# Substitutions in a nanobody against a c-type cytochrome

The target was a c-type cytochrome from Rhodobacterales: MLRAASLLFVSFAVTPAWATENGLGQGIFNTNCIICHGETGAGDDETPDIRGIPLGALRRALHGFDKMPEFALDDDAVAALHAYLRSLDPES

The starting nanobody was: DVQLQESGGGSVQAGGSLTLSCTASGLTSSNYLTGWYRQAPGKERELIATILSAGSKKYKDSVQGRFIITRDNTGDNTKSTVTLQMNRLKPEDTAVYYCNTRDGYTRKRTWGQGTRVTVSS

Predicted starting complex, target first:
């Protein structure tokens, strides 16, 4: 009988999950964000730079505040958008 | 290609209402944003109302509370109608009104040919 202590340490290969979600994230950006935050997400004098925004800050912003409307995006859509915005960060 | 057709423009007295429509055809998906722009004589074209693909809406301050943008899909991803209900119209709302779409995949923007709104005092 094999030993019961066969709990192998599963190494999760870091796959570029953002690469598989970039199509969805890019589509969301292009139809919800780009008109205010610009082609690169860098914003302008009136609209903040959102390139590389932390996930918690993104989630809070998507609930709406001041001039930014609320967005009804599910968790998978938010994750895809976050990955896309991180890919736009010039320091990443 | 996407094609846009605006309608509903015309002349109205101050305080009146008009409803503009923008029918988009040739859409390849529901992943579009739609904006209403206007250009008054001697002024630059300005964005006044947007309905985003997620359904969120944004208005320029000068029309907030008076204009309502809505989207009606026919259940067909190739066609969309966006309306702009304009209430309590003022002479400064006189302009040519344009609709515009942006494709989520190609980023291509498509403009309608415009519909004229005249508000007389």
């Amino acid at each position: 009988m094999l030993r019961a202590a066969s709990l192998l340490f599963v190494s999760f290969a870091v796959t570029p999950a953002w690469a598989t979600e970039n199509g969805l994230g890019q589509g969301i950006f292009n139809t919800n964000c780009i008109i205010c935050h610009g082609e690169t997400g860098a914003g302008d004098d009136e609209t903040p730079d959102i390139r590389g925004i932390p996930l918690g800050a993104l989630r809070r912003a998507l609930h709406g505040f001041d001039k930014m409307p609320e967005f009804a995006l599910d968790d998978d859509a938010v994750a895809a958008l976050h990955a896309y915005l991180r890919s736009l960060d010039p320091e990443s | 290609d996407v094609q846009l057709q605006e309608s509903g423009g015309g002349s109205v007295q101050a305080g009146g209402s008009l409803t503009l429509s923008c029918t988009a055809s040739g859409l390849t998906s529901s992943n579009y944003l739609t904006g209403w722009y206007r250009q008054a004589p001697g002024k630059e074209r300005e964005l006044i109302a947007t309905i985003l693909s997620a359904g969120s809406k944004k208005y320029k301050d000068s029309v907030q509370g008076r204009f309502i943008i809505t989207r009606d899909n026919t259940g067909d991803n190739t066609k969309s109608t966006v309306t702009l209900q304009m209430n309590r119209l003022k002479p400064e709302d006189t302009a040519v009104y344009y609709c515009n779409t942006r494709d989520g995949y190609t980023r291509k923007r498509t403009w309608g040919q415009g519909t004229r709104v005249t508000v007389s005092s």

Residues are numbered sequentially along each chain, not by an antibody scheme. All structures and effects on binding described here were computed, and none was measured.

The site comprised a helical stretch of the target from G27 to I35, the nearby E39, and a loop containing P69 and F71. The binder's CDR1 lay against target G27, T31 and I35, while CDR2 bridged T31 and N32 to the loop. CDR3 met target N30, I34 and E39. Each candidate was made from, and compared with, the best design so far, called the working design.

## CDR2 and its neighbours

The first candidate carried A54->T in CDR2, where the alanine backbone hydrogen-bonded to target N32. The predicted interface was less stable, and the starting sequence remained the working design. No reliable pose emerged, but threonine's polar, β-branched side chain may have been awkward beside target F71 and L73.

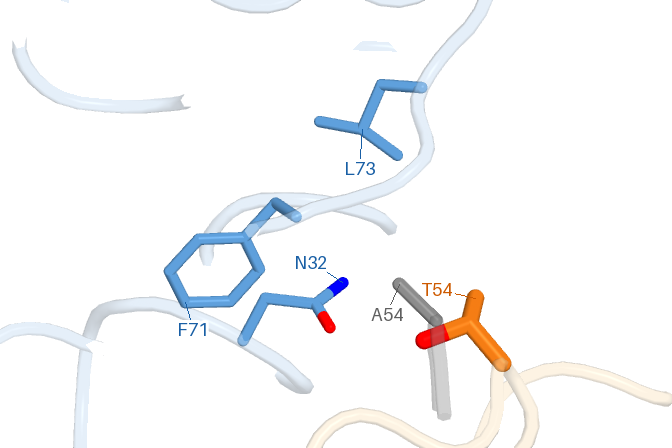
A54->T, overlaid on the earlier pose near target N32, F71 and L73, with the old side chain gray, the new one orange and target residues blue. In every panel, a dashed line is a polar contact in that particular model; a bond that most other predictions lack is treated as absent in the text.

Binder T50 only grazed target I35. Following T50->S, the nanobody was predicted to bind less tightly. Its placement became uncertain, which so marginal a contact does not readily explain.

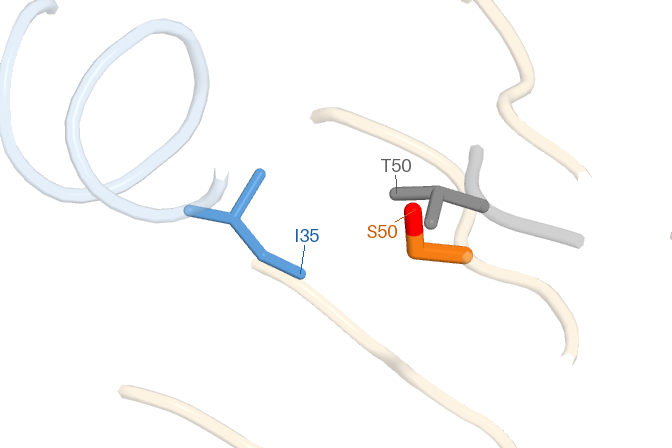
T50->S beside target I35.

A54->E put an acid in place of the alanine bonded to target N32. In this variant, the modelled interaction was weakened. No convincing complex formed, perhaps because a carboxylate is costly to bury near nonpolar side chains.

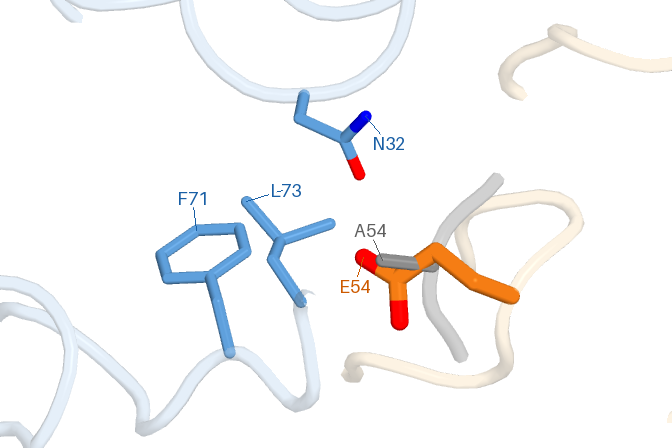
A54->E on the earlier pose, with target N32, F71 and L73.

Binder L52 rested against target N32 and F71. After L52->I, the computed interface was plausibly less stable, and the pose was unresolved. Since the two residues are isomers, shape was the likely cause: isoleucine branches closer to the backbone.

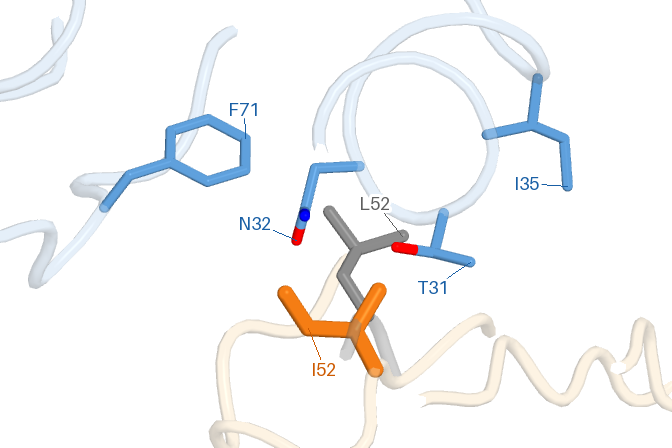
L52->I on the earlier pose, among target T31, N32, I35 and F71.

A54->L lengthened the side chain of the alanine whose backbone engaged target N32. This candidate was predicted to bind more tightly and became the working design. L54 kept the backbone hydrogen bond and added packing against target N32, F71 and L73, although binder S56 lost its contact with F71. Leucine probably covered a hydrophobic patch that alanine could not reach.

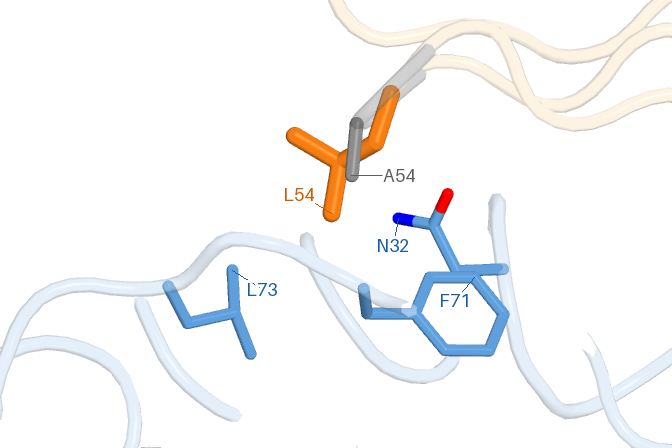
A54->L with target N32, F71 and L73.

The next candidate combined Y32->W, at a CDR1 residue that brushed target T31, with L54->G, at the leucine contacting target N32, F71 and L73. The modelled interaction was greatly weakened, and L54 was retained along with Y32. The binder had no dependable pose. Glycine offers no side chain for packing, but its effect could not be separated from that of the tryptophan.

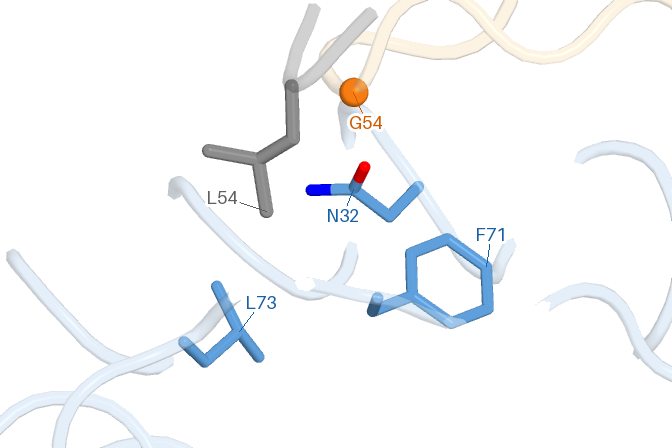
L54->G, one of the paired substitutions, near target N32, F71 and L73.

Binder S53 hydrogen-bonded to target T31 and N32 through both side chain and backbone, and also packed against T31. After S53->G, the predicted interface was much less stable. The complex was poorly defined, plausibly because glycine removed the hydroxyl and loosened the loop.

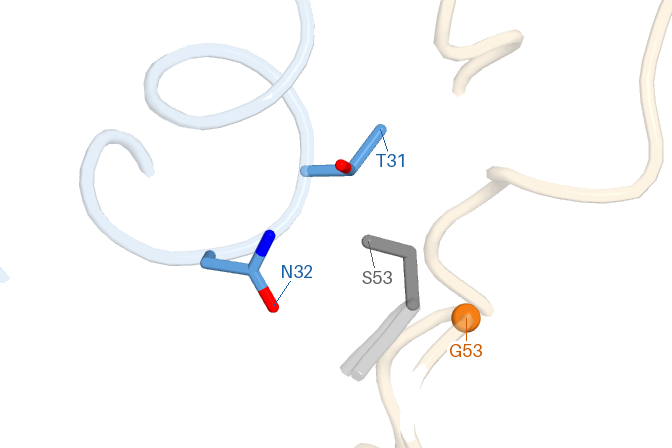
S53->G on the earlier pose, beside target T31 and N32.

L54->D exchanged the leucine lying against target N32, F71 and L73 for a short acid. Binding was predicted to be far weaker, with no settled pose. Aspartate branches at the same carbon as leucine, so the result suggested that a similar outline could not replace nonpolar character.

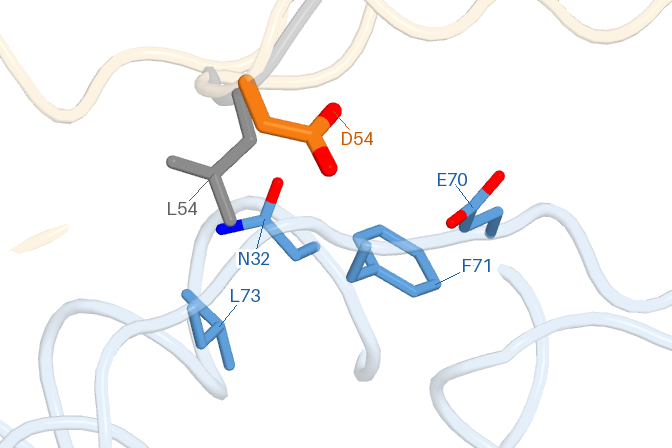
L54->D on the earlier pose, with target N32, E70, F71 and L73.

L54->V offered the same three target residues a smaller hydrophobic side chain. The computed interaction was sharply weakened, and no trustworthy arrangement appeared. Valine is shorter and, like threonine, β-branched, so it may have crowded the backbone without reaching the patch.

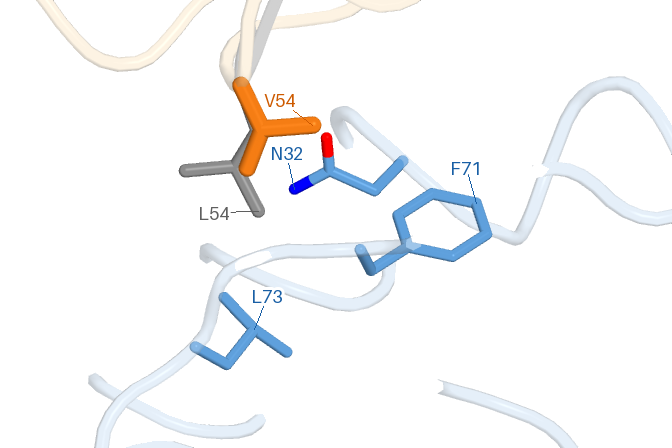
L54->V near target N32, F71 and L73.

L54->Q replaced the leucine's nonpolar tip, which lay against that patch, with an amide. The modelled interface was far less stable and its geometry uncertain. Glutamine had sufficient length, but F71 and L73 presumably gave its polar end little in return for lost water.

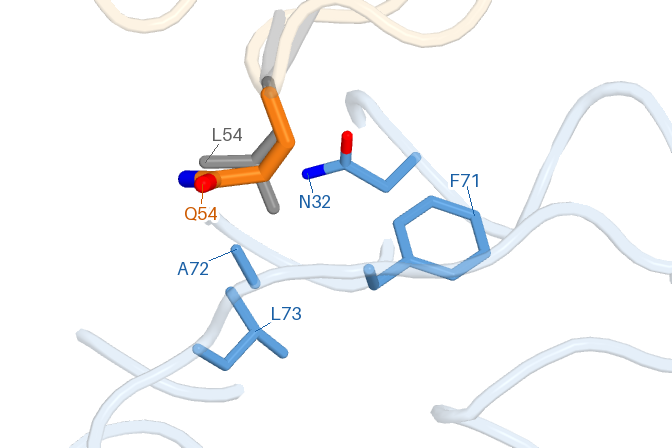
L54->Q with target N32, F71, A72 and L73.

L54->W presented a large aromatic ring to target N32, F71 and L73. This candidate was expected to bind much less tightly and could not be placed reliably. The indole was probably too bulky, suggesting that fit mattered as well as hydrophobicity.

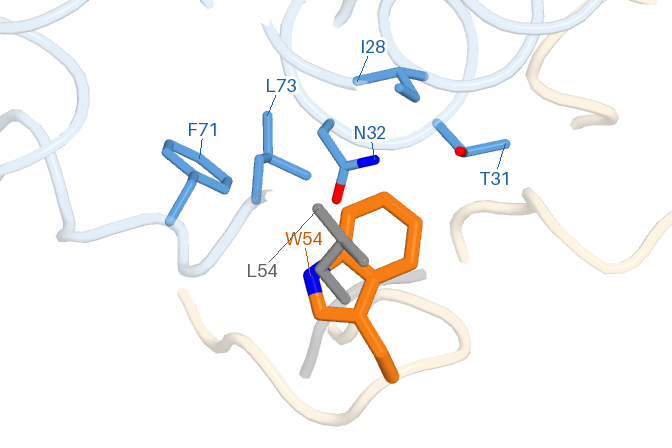
L54->W on the earlier pose, among target I28, T31, N32, F71 and L73.

## The binder face over target T31 and N32

In the working design, L33 of CDR1 packed against target T31. In the L33->R variant, the predicted interaction was severely weakened. No clear pose was found, and a long, charged side chain seemed ill suited to the surface around target T31, I34 and I35.

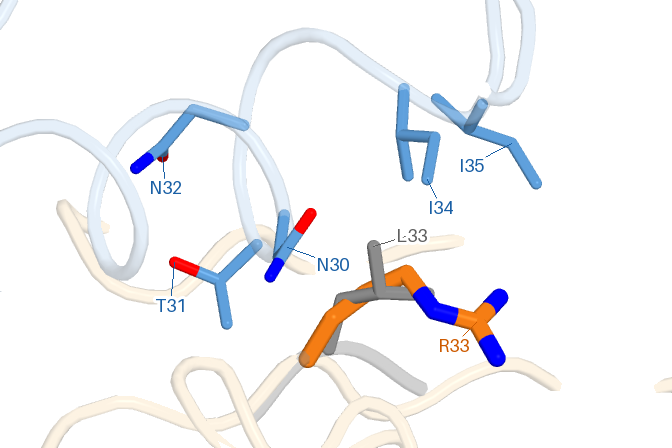
L33->R beside target N30, T31, N32, I34 and I35.

S53->R altered the serine hydrogen-bonded to target T31 and N32. The computed interface was much less stable, with no credible docking. Arginine can donate hydrogen bonds, but probably not at the short range served by serine's hydroxyl.

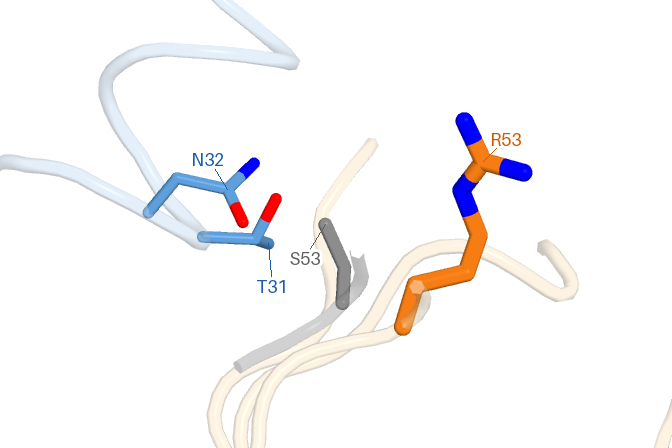
S53->R on the earlier pose, with target T31 and N32.

L52->V shortened the leucine that touched target N32 and F71. The nanobody was predicted to bind far less tightly, and its orientation was left in doubt. Together with the isoleucine result, this suggested that position 52 needed leucine's reach and tolerated β-branching poorly.

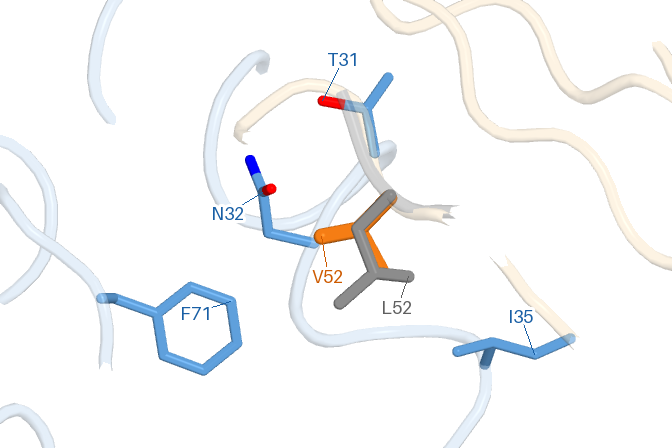
L52->V among target T31, N32, I35 and F71.

## CDR3 and the edges of the site

R102->D and D103->G were made together. Binder R102 packed against target I34 and formed a salt bridge with E39, whereas D103 only skimmed target N30 and T31. The modelled interaction was greatly weakened, and no firm pose resulted. An aspartate facing E39 could have turned attraction into repulsion, though neither substitution was tested alone.

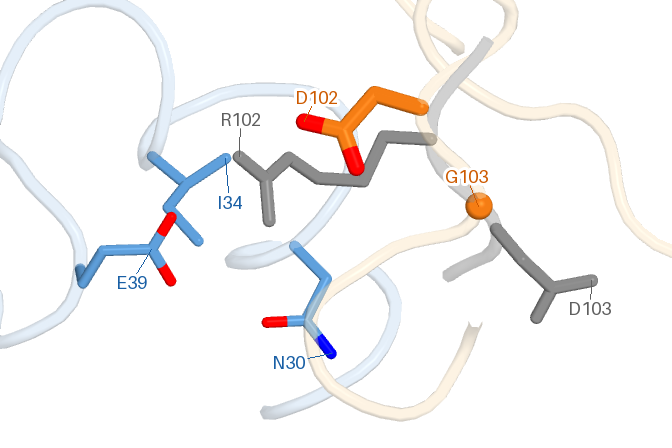
R102->D and D103->G on the earlier pose, with target N30, I34 and E39.

The backbone of binder G104 hydrogen-bonded to target N30. After G104->L, the predicted interface was far less stable. The model gave no assured placement, perhaps because this close approach left no room for a large side chain, or because the loop needed glycine's conformational freedom.

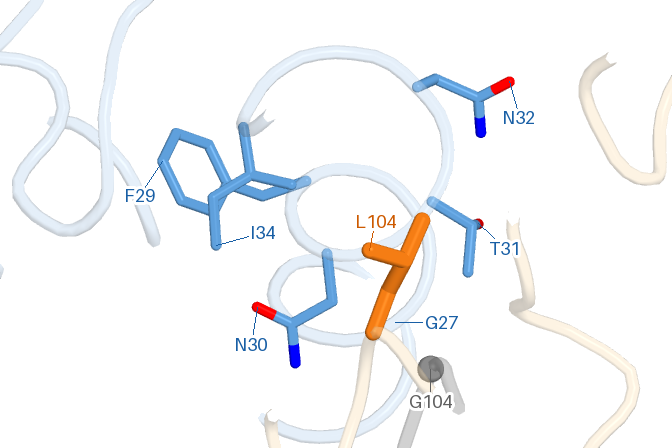
G104->L near target G27, N30, T31 and I34.

R107->N changed a binder arginine that packed against and hydrogen-bonded to target N30, and that held target E39 through a salt bridge and a hydrogen bond to its backbone. Tighter binding was predicted, and the substitution joined L54 in the working design. N107 retained only the packing against N30, so the contacts did not explain the gain. With binder R102 available to pair with E39, a second arginine may have been dispensable.

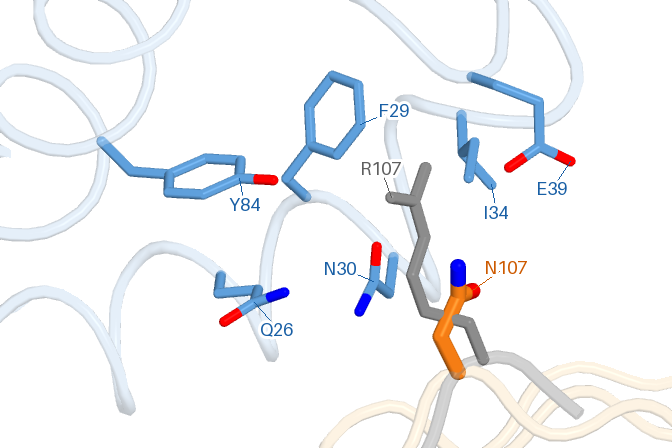
R107->N with target Q26, N30, I34, E39 and Y84.

Another candidate paired S56->V in CDR2 with Y105->P in CDR3. Binder S56 packed against target P69, and Y105 made only glancing contact with target G23. The computed interaction was strengthened, and both substitutions were carried forward. V56 touched target F71 as well as P69, P105 lightly met target G27, and binder L33 regained a starting contact with target I35. Valine may have extended the hydrophobic packing and proline may have stiffened CDR3, but their contributions were not isolated.

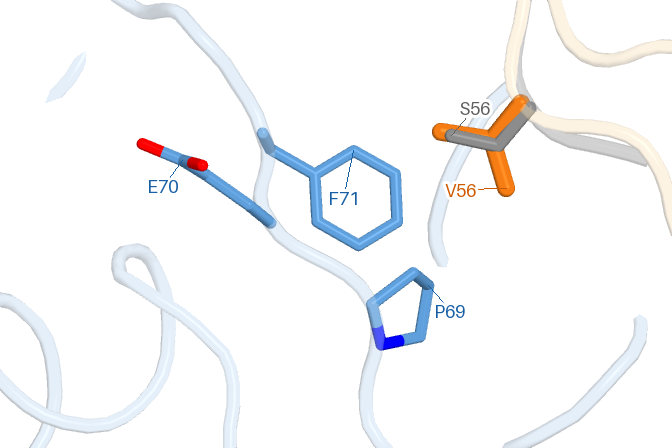
S56->V beside target P69, E70 and F71.

S53->L placed a hydrophobic side chain where the serine hydrogen-bonded to target T31 and N32. The modelled interface was much less stable, so the working design kept S53. L53 preserved the backbone hydrogen bond and packing with T31 and added a backbone hydrogen bond to N32, but the side-chain bonds to both were gone. Binder N31 also lost its hydrogen bond to the backbone of target G27. As with glycine and arginine, the absence of a small hydroxyl-bearing side chain was the likely difficulty.

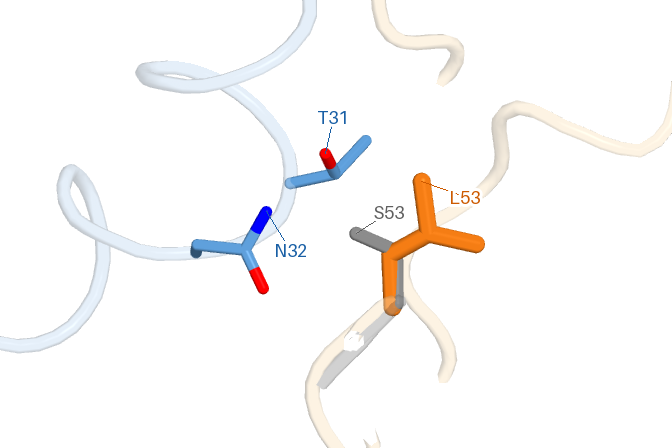
S53->L with target T31 and N32.

## What the target asked of a binder

The best design carried A54->L, S56->V, Y105->P and R107->N. Its interface was modelled with confidence, and it was predicted to bind far better than the starting nanobody.

Its sequence was: DVQLQESGGGSVQAGGSLTLSCTASGLTSSNYLTGWYRQAPGKERELIATILSLGVKKYKDSVQGRFIITRDNTGDNTKSTVTLQMNRLKPEDTAVYYCNTRDGPTNKRTWGQGTRVTVSS

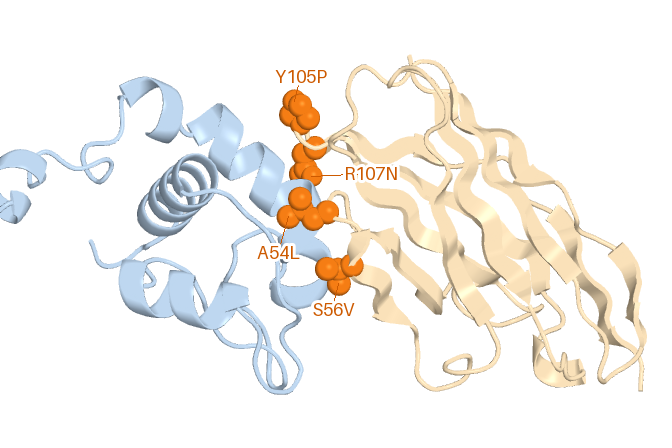
The final complex, with the target pale blue, the binder pale orange and the side chains that differ from the start shown as orange spheres.

The predictions favored a small polar centre flanked by closely fitted hydrophobic residues. At the centre, binder S53 hydrogen-bonded to target T31 and N32, with binder N31 bonding to G27 and T31 nearby. Leucines at binder positions 52 and 54 covered target N32 and F71, with L54 also reaching L73. Binder V56 lay against P69 and F71, L33 against T31 and I35, and K58 against C36. In CDR3, the models favored keeping R102 opposite target E39 and G104 close to N30, while asparagine was preferred to arginine at 107. V56 and P105 were supported only as a pair.

The predictions disfavored β-branching at binder positions 52 and 54, and polar, acidic or very bulky side chains at 54. They also argued against replacing S53, shortening T50 to serine, putting arginine at 33 or leucine at 104, and combining an acid at 102 with glycine at 103.